Biochemist: An arginine catches my eye, sitting in a helix right beside a glutamate of opposite charge. It belongs to our target, an unannotated protein from an unclassified Lentimonas, or possibly one domain of it.

The target sequence is: MSSASTYKTTTAPHRRSTPKPKEFTPTAANIQALREALSLSKAAFAREVGVSPASINNWEKKTGTLNIHPDSLKKLKRLYESKEQ

The starting nanobody is: EVQLLESGGGLVQPGGSLRLSCAASGRISGRLNYGWFRQAPGKGREFVATITSILDSTYYGDSVKGRFTISRDNSKNTAYLQMNSLRAEDTAVYYCAAARRAGDDIYDESSYQYWGQGTQVTVSS

Predicted structure:
Amino acid sequence: MSSASTYKTTTAPHRRSTPKPKEFTPTAANIQALREALSLSKAAFAREVGVSPASINNWEKKTGTLNIHPDSLKKLKRLYESKEQ
Amino acid sequence: EVQLLESGGGLVQPGGSLRLSCAASGRISGRLNYGWFRQAPGKGREFVATITSILDSTYYGDSVKGRFTISRDNSKNTAYLQMNSLRAEDTAVYYCAAARRAGDDIYDESSYQYWGQGTQVTVSS
Repeated sequence: MSSASTYKTTTAPHRRSTPKPKEFTPTAANIQALREALSLSKAAFAREVGVSPASINNWEKKTGTLNIHPDSLKKLKRLYESKEQ
Repeated sequence: EVQLLESGGGLVQPGGSLRLSCAASGRISGRLNYGWFRQAPGKGREFVATITSILDSTYYGDSVKGRFTISRDNSKNTAYLQMNSLRAEDTAVYYCAAARRAGDDIYDESSYQYWGQGTQVTVSS
């Protein structure tokens, strides 16, 4: 993922919606902070996301925005949104 | 404090289906992780399925993958195990298990704090 600005920023449309959460950017720091905010071990967090614990270890070691499979990124965003509620 | 009660077991022919239920009661605070284990005569307890507490991610033992489905209804504090295409080797006592905190090894019994008494499933012609 090379840029958070791939899509133009838009005014929120009139739709059935919850309050708009701040967008989750998949960096090592943000992933670690999310895991810790949910009070999950790396193994438990990996299971929610559908990846191996080794993937979590690797993600938390890297710099910059991570290139994460879309399915996994979707689950990270859902976990981030669950923290808001 | 937390009590689990399984139901839905019985006698069924090969190829048939059963749905097990696990009703949780007592001091339930927060989200429970549910698991199903089974024990055939003369064998150790075997992991069957688990469902995670936040996103309902599901995991299955290799012998049941594709045939069994774990699910839950949080409004009823109940987990389910839908068992399809049953085989004689699925004959066992099925135990519901639950934990307040996700364990590191979901395949191990020690990751689950609460257990039901079990329900018998017999697959025989």

Structural biologist: That pair is the target's R47 and E48. Every structure and binding effect here comes from computation rather than measurement. Mutations are all in the nanobody, which is numbered sequentially, and each mutant is built on the best design so far, the incumbent.

Biochemist: Predict the consequence of L55Q and Y59Q, both in CDR2, for target engagement.

Structural biologist: Probably weaker engagement. Two hydrophobic side chains become polar amides, but neither the start nor the mutant has a reliable pose, so contacts cannot explain the drop. The start remains the incumbent.

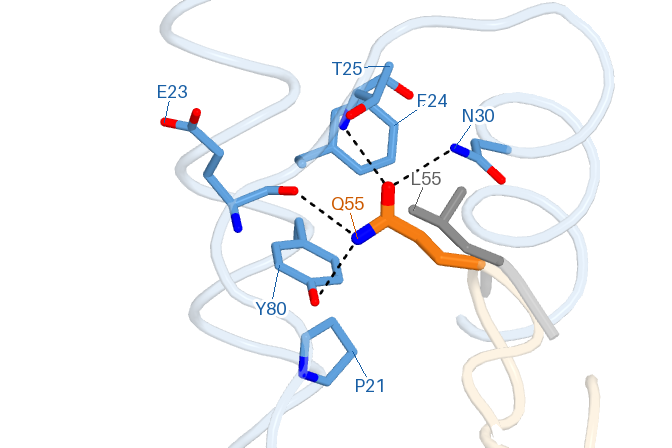
L55Q near target F24, T25 and Y80, with the old binder laid onto the new pose; close-ups show the old side chain in gray, the new in orange and target residues in blue. Here and below, any dashes link polar atoms that lie close in one sampled model; the text follows the consensus of the predictions, so the two can differ.

Biochemist: Do A102E and G103R, in CDR3, bring about stronger binding?

Structural biologist: Yes, stronger binding is predicted, and a credible pose emerges. E102 lies against target A44, R47 and E48, forming a salt bridge with R47 despite the like charge of E48 nearby. The backbone of R103 hydrogen-bonds to R47 too. Charge pairing plausibly helps anchor the loop, though neither mutation can take sole credit. This is the new incumbent.

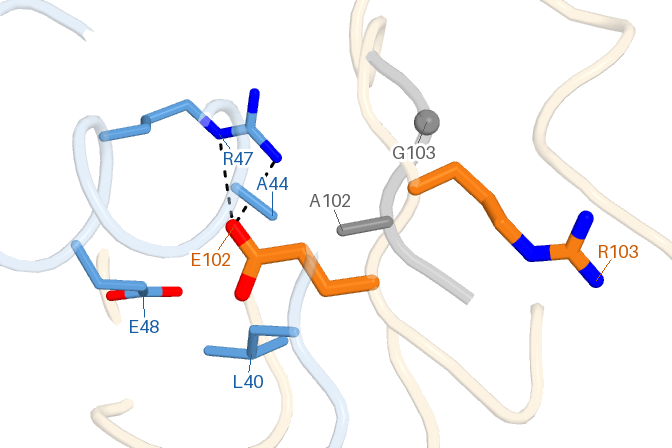
A102E and G103R with target L40, A44, R47 and E48.

Biochemist: Do Y59S and R103T make the binder stickier?

Structural biologist: No, far less sticky by prediction, and the pose becomes uncertain. In the incumbent, Y59 rests against target R47, and serine is probably too short to replace that ring. Threonine keeps a backbone for the R103 hydrogen bond, but its branching might distort the loop. Either could be responsible, and both are dropped.

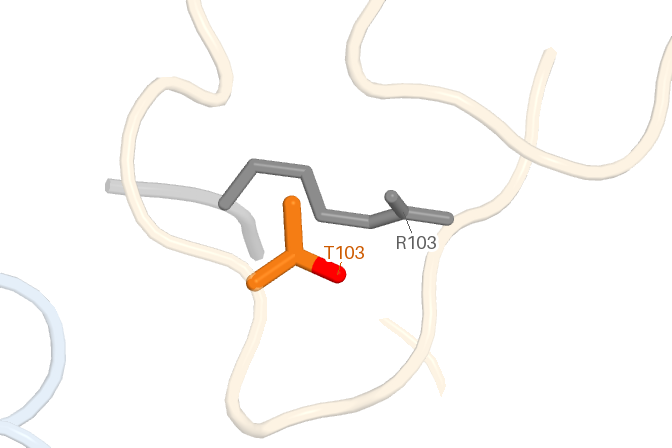
R103T, with no target residue near enough to draw.

Biochemist: How would you describe the impact of T52H in CDR2 with D104W in CDR3?

Structural biologist: Strongly negative, most likely. T52 touches and hydrogen-bonds to target E48, while D104 bonds to target S41 and, through its backbone, to R47. With bulky rings in both places, no dependable pose remains. Crowding or lost hydrogen bonds could explain it, and the incumbent stands.

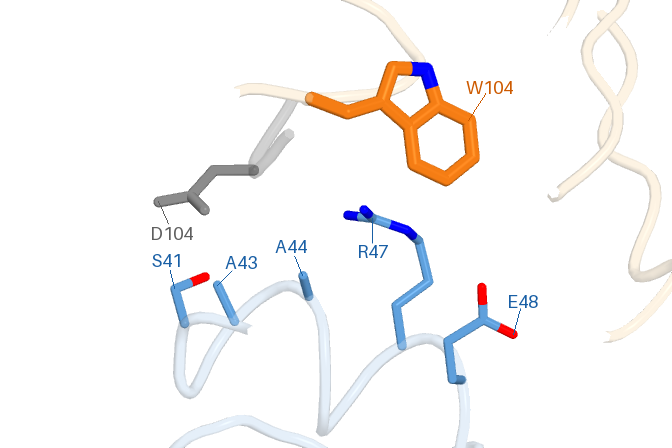
D104W laid onto the earlier design's pose, with target S41, A43, A44, R47 and E48.

Biochemist: What do you predict for engagement with D104G alone?

Structural biologist: Probably much weaker engagement, again without a settled pose. Glycine cannot crowd anything, but it removes the carboxylate that bonds to target S41 and makes the backbone more flexible. I infer that the aspartate contributes something of its own, and it stays.

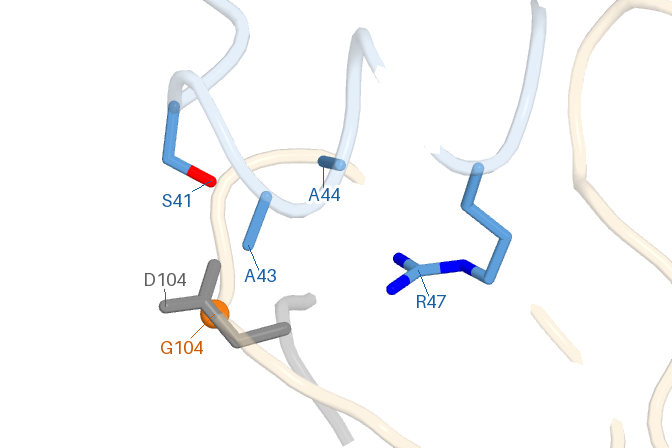
D104G with target S41, A43, A44 and R47.

Biochemist: Do Y59W and E102W give stronger binding than the incumbent?

Structural biologist: No, predicted binding weakens sharply, and the binder cannot be placed with confidence. Both original residues contact target R47. Tryptophan at 102 gives up the salt bridge, and at 59 it may be too large, but their effects cannot be separated. Neither is kept.

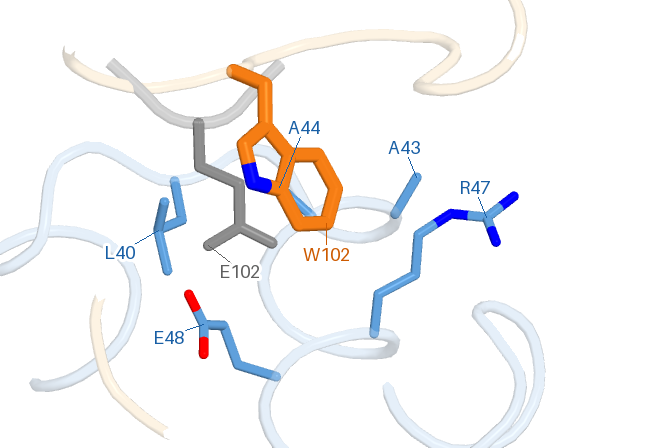
E102W with target L40, A43, A44, R47 and E48.

Biochemist: Is the binder stickier with L55Y?

Structural biologist: No, it is expected to be much less sticky. L55 nestles against target E48, R78 and L79, with its backbone hydrogen-bonded to R78. The mutant has no trustworthy pose, perhaps because a long, rigid ring fits poorly where the compact leucine sits. Leucine stays.

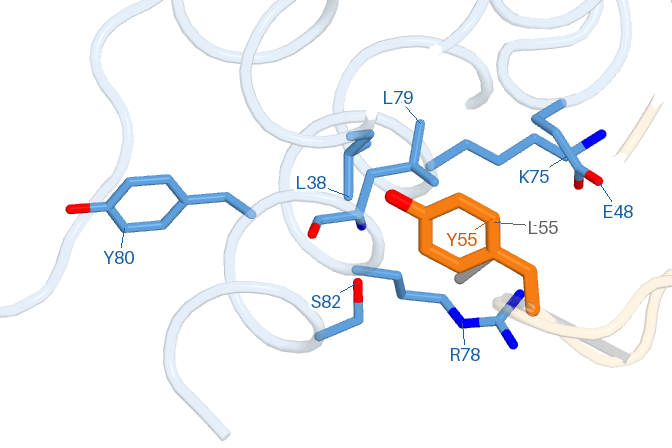
L55Y laid onto the earlier design's pose, with target E48, K75, R78 and L79 among the residues drawn.

Biochemist: What is the impact of I54L with S57N, both in CDR2?

Structural biologist: Negative, most likely. I54 contacts the target's L38, L40 and L79; L54 trades L40 for E48. S57 hydrogen-bonds to target E48, whereas N57 bonds to the backbone of R47 and E48. The binder's backbone at 53, 54 and 55 also gains bonds to E48, and L55 reaches target K75 but loses its bond to R78, while E102 loses its packing against E48. The loop seems to shift, and the new hydrogen bonds apparently do not compensate. We keep the incumbent.

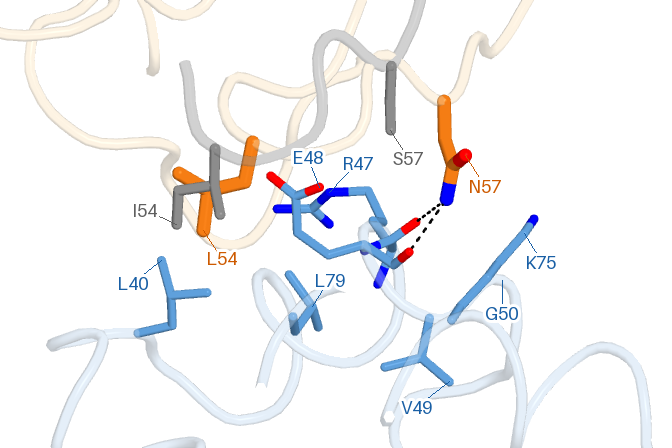
I54L and S57N with target residues including L40, R47, E48 and L79.

Biochemist: Predict how I54L by itself affects engagement.

Structural biologist: Probably stronger engagement. L54 meets the same target leucines as isoleucine does, L38, L40 and L79, so the contacts alone don't explain the gain. Moving the branch one carbon outward may suit this hydrophobic patch better. The comparison also points to S57N as the liability in the previous pair. I54L joins the incumbent.

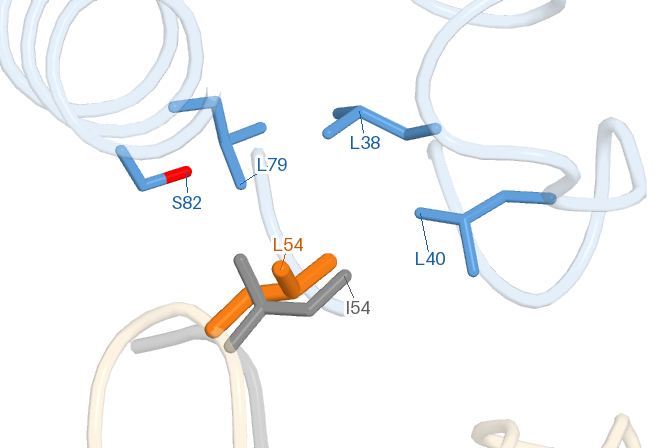
I54L with target L38, L40, L79 and S82.

Biochemist: Does D104N bring about stronger binding?

Structural biologist: No, modelled binding weakens greatly, and the pose is no longer reliable. Asparagine is nearly the size of aspartate, but replaces a charged oxygen with a neutral, hydrogen-donating group. Together with the glycine result, this suggests that the carboxylate itself matters, accepting a bond from target S41 with the positive R47 nearby. D104 is retained.

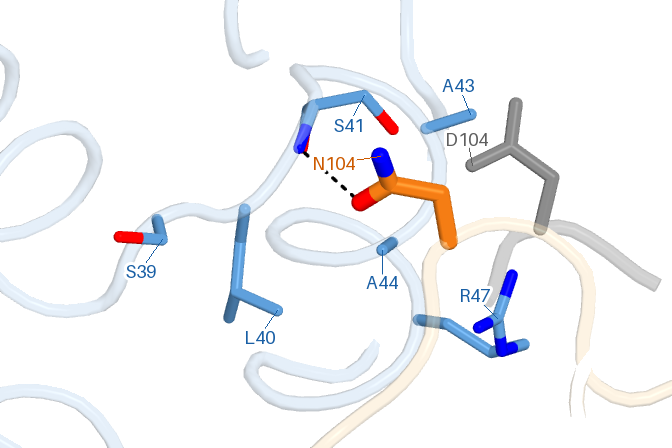
D104N with target S41, A43, A44 and R47 among the residues drawn.

Biochemist: Do T52L in CDR2 and Q113D in CDR3 make it stickier?

Structural biologist: Yes, stickier, according to the prediction. L52 gives up the threonine's hydrogen bond to target E48 and only grazes R47 and E48, and position 113 has no lasting target contact before or after. Elsewhere, S57 loses its bond to E48, L54 trades target L40 for E48, and E102 picks up L40. These contacts offer no clear explanation, nor can I say which mutation helps. Both enter the incumbent.

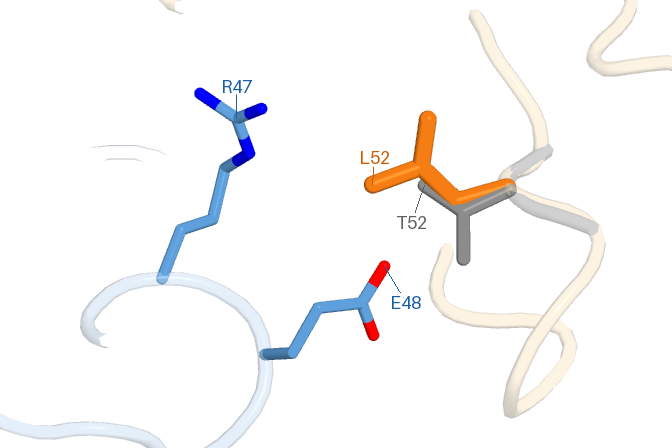
T52L with target R47 and E48.

Biochemist: How would you describe the impact of Y59F with I106D in CDR3?

Structural biologist: Very negative, most likely, with no convincing pose left. Y59 and I106 both lean on target R47. Phenylalanine keeps the ring without its hydroxyl, while aspartate replaces a hydrophobic surface with a charge. An acid near arginine sounds attractive, but it is costly to strip of water and needs the proper geometry. That is a possible cause, though Y59F may contribute. Both are discarded.

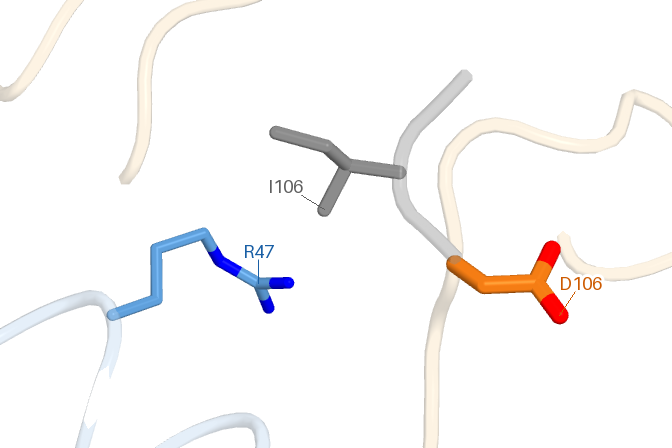
I106D laid onto the earlier design's pose, with target R47.

Biochemist: What consequence do you predict for L55T with E102P?

Structural biologist: Probably far weaker engagement. T55 keeps the backbone bond to target R78 and adds hydrogen bonds to E48, but no longer packs against R78. Of the glutamate's contacts, P102 keeps only target L40, so the R47 salt bridge goes, as does the neighbouring R103 backbone bond. Binder D56 gains a salt bridge to R78, and L52 sits closer against R47 and E48. I suspect the CDR3 losses outweigh these gains, although the threonine may hurt too. The incumbent is unchanged.

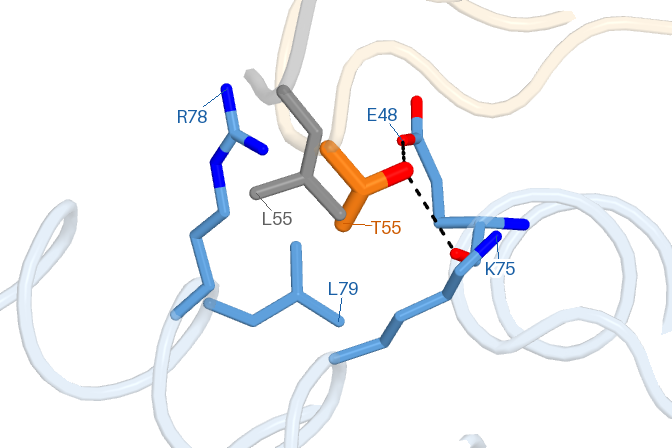
L55T with target E48, K75, R78 and L79.

Biochemist: Does Y59Q alone bind more strongly than the incumbent?

Structural biologist: No, binding is predicted to weaken. Tyrosine lies against target R47, whereas glutamine makes no steady contact. S57 regains its bond to target E48, and L54 moves from E48 back to L40. A flat ring is a good partner for arginine, and a flexible amide seems a poor substitute. Y59 stays.

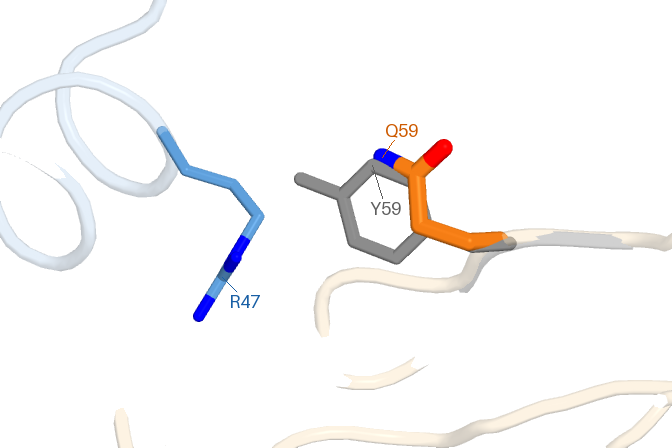
Y59Q with target R47.

Biochemist: Do L52F and R103K make the binder stickier?

Structural biologist: No, less sticky in the model. F52 brushes target R47 and E48 just as leucine does, and K103 keeps the backbone bond to R47. L54 loses contact with target E48, while S57 bonds to it again. Such small differences leave the decline unexplained, and neither mutation is carried forward.

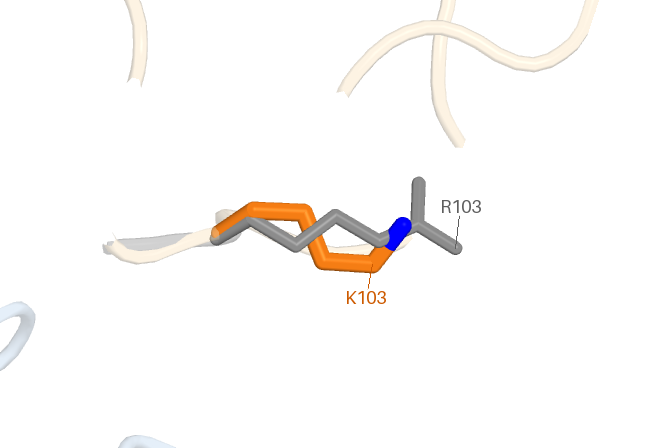
R103K, with no target residue within drawing range.

Biochemist: And the impact of L55M with Y59N?

Structural biologist: Strongly negative, most likely. M55 still touches target K75, R78 and L79 but loses the backbone bond to R78, and N59 fails to hold contact with R47. D104 also slips off target A43, while L54 regains L40 and S57 its bond to E48. Weakening the grip on both target arginines could explain the large drop, but I cannot apportion it. The incumbent holds.

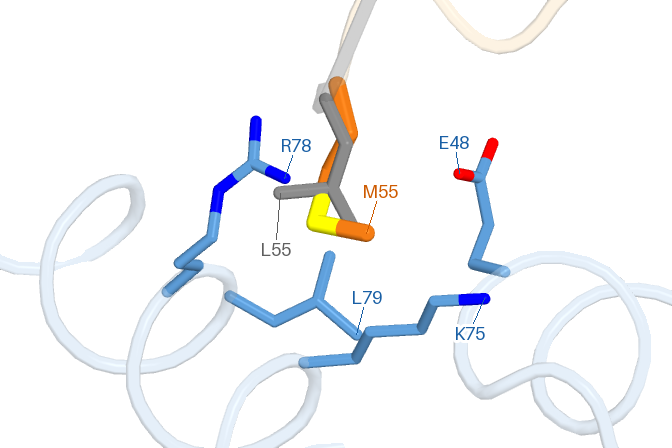
L55M with target E48, K75, R78 and L79.

Biochemist: Predict the consequence of Y59L for engagement.

Structural biologist: Probably weaker engagement. Leucine only skims target R47, where tyrosine makes firm contact, and the return of the L54 contact with L40 and the S57 bond to E48 does not rescue it. Hydrophobicity alone seems insufficient here, so the tyrosine is kept.

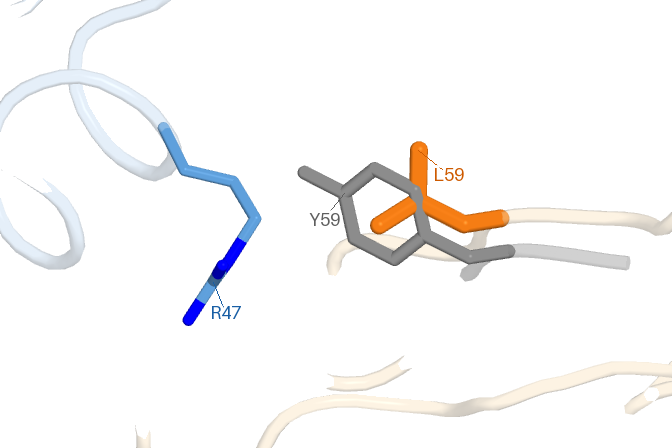
Y59L with target R47.

Biochemist: Which design comes out best overall?

Structural biologist: The one carrying T52L, I54L, A102E, G103R and Q113D. It is predicted to bind far better than the start, and its modelled interface is confident.

Its sequence is: EVQLLESGGGLVQPGGSLRLSCAASGRISGRLNYGWFRQAPGKGREFVATILSLLDSTYYGDSVKGRFTISRDNSKNTAYLQMNSLRAEDTAVYYCAAARRERDDIYDESSYDYWGQGTQVTVSS

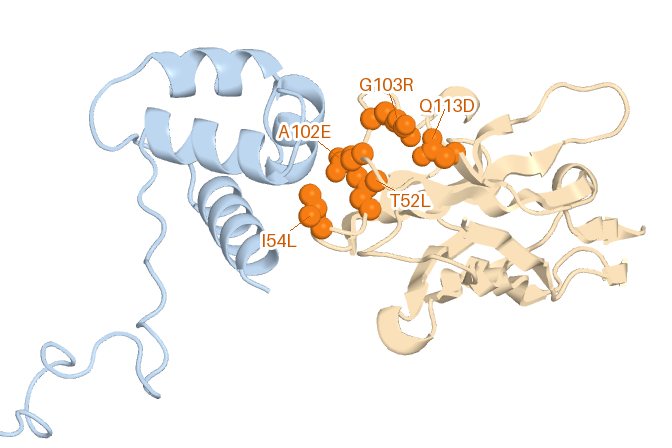
The whole final complex, with the target in pale blue, the binder in pale orange and side chains that differ from the start as orange spheres.

Biochemist: So what does this target want from a binder?

Structural biologist: The predictions favor surrounding target R47 with complementary chemistry: a glutamate at binder position 102 for the salt bridge, tyrosine at 59 and isoleucine at 106 for packing, and backbone hydrogen bonds from R103 and D104. Position 104 appears to need aspartate, which also bonds to target S41. In CDR2 they favor leucine at 54, against target L38, E48 and L79, and leucine at 55, against K75, R78 and L79 with a backbone bond to R78.

They argue against glycine or asparagine at 104, tyrosine at 55, glutamine or leucine at 59, and probably asparagine at 57. Mutants lacking E102 or I106 also fare badly, though each carries another mutation. Extra hydrogen bonds to target E48 are not worth chasing for their own sake, since they repeatedly appear in mutants with weaker predicted binding.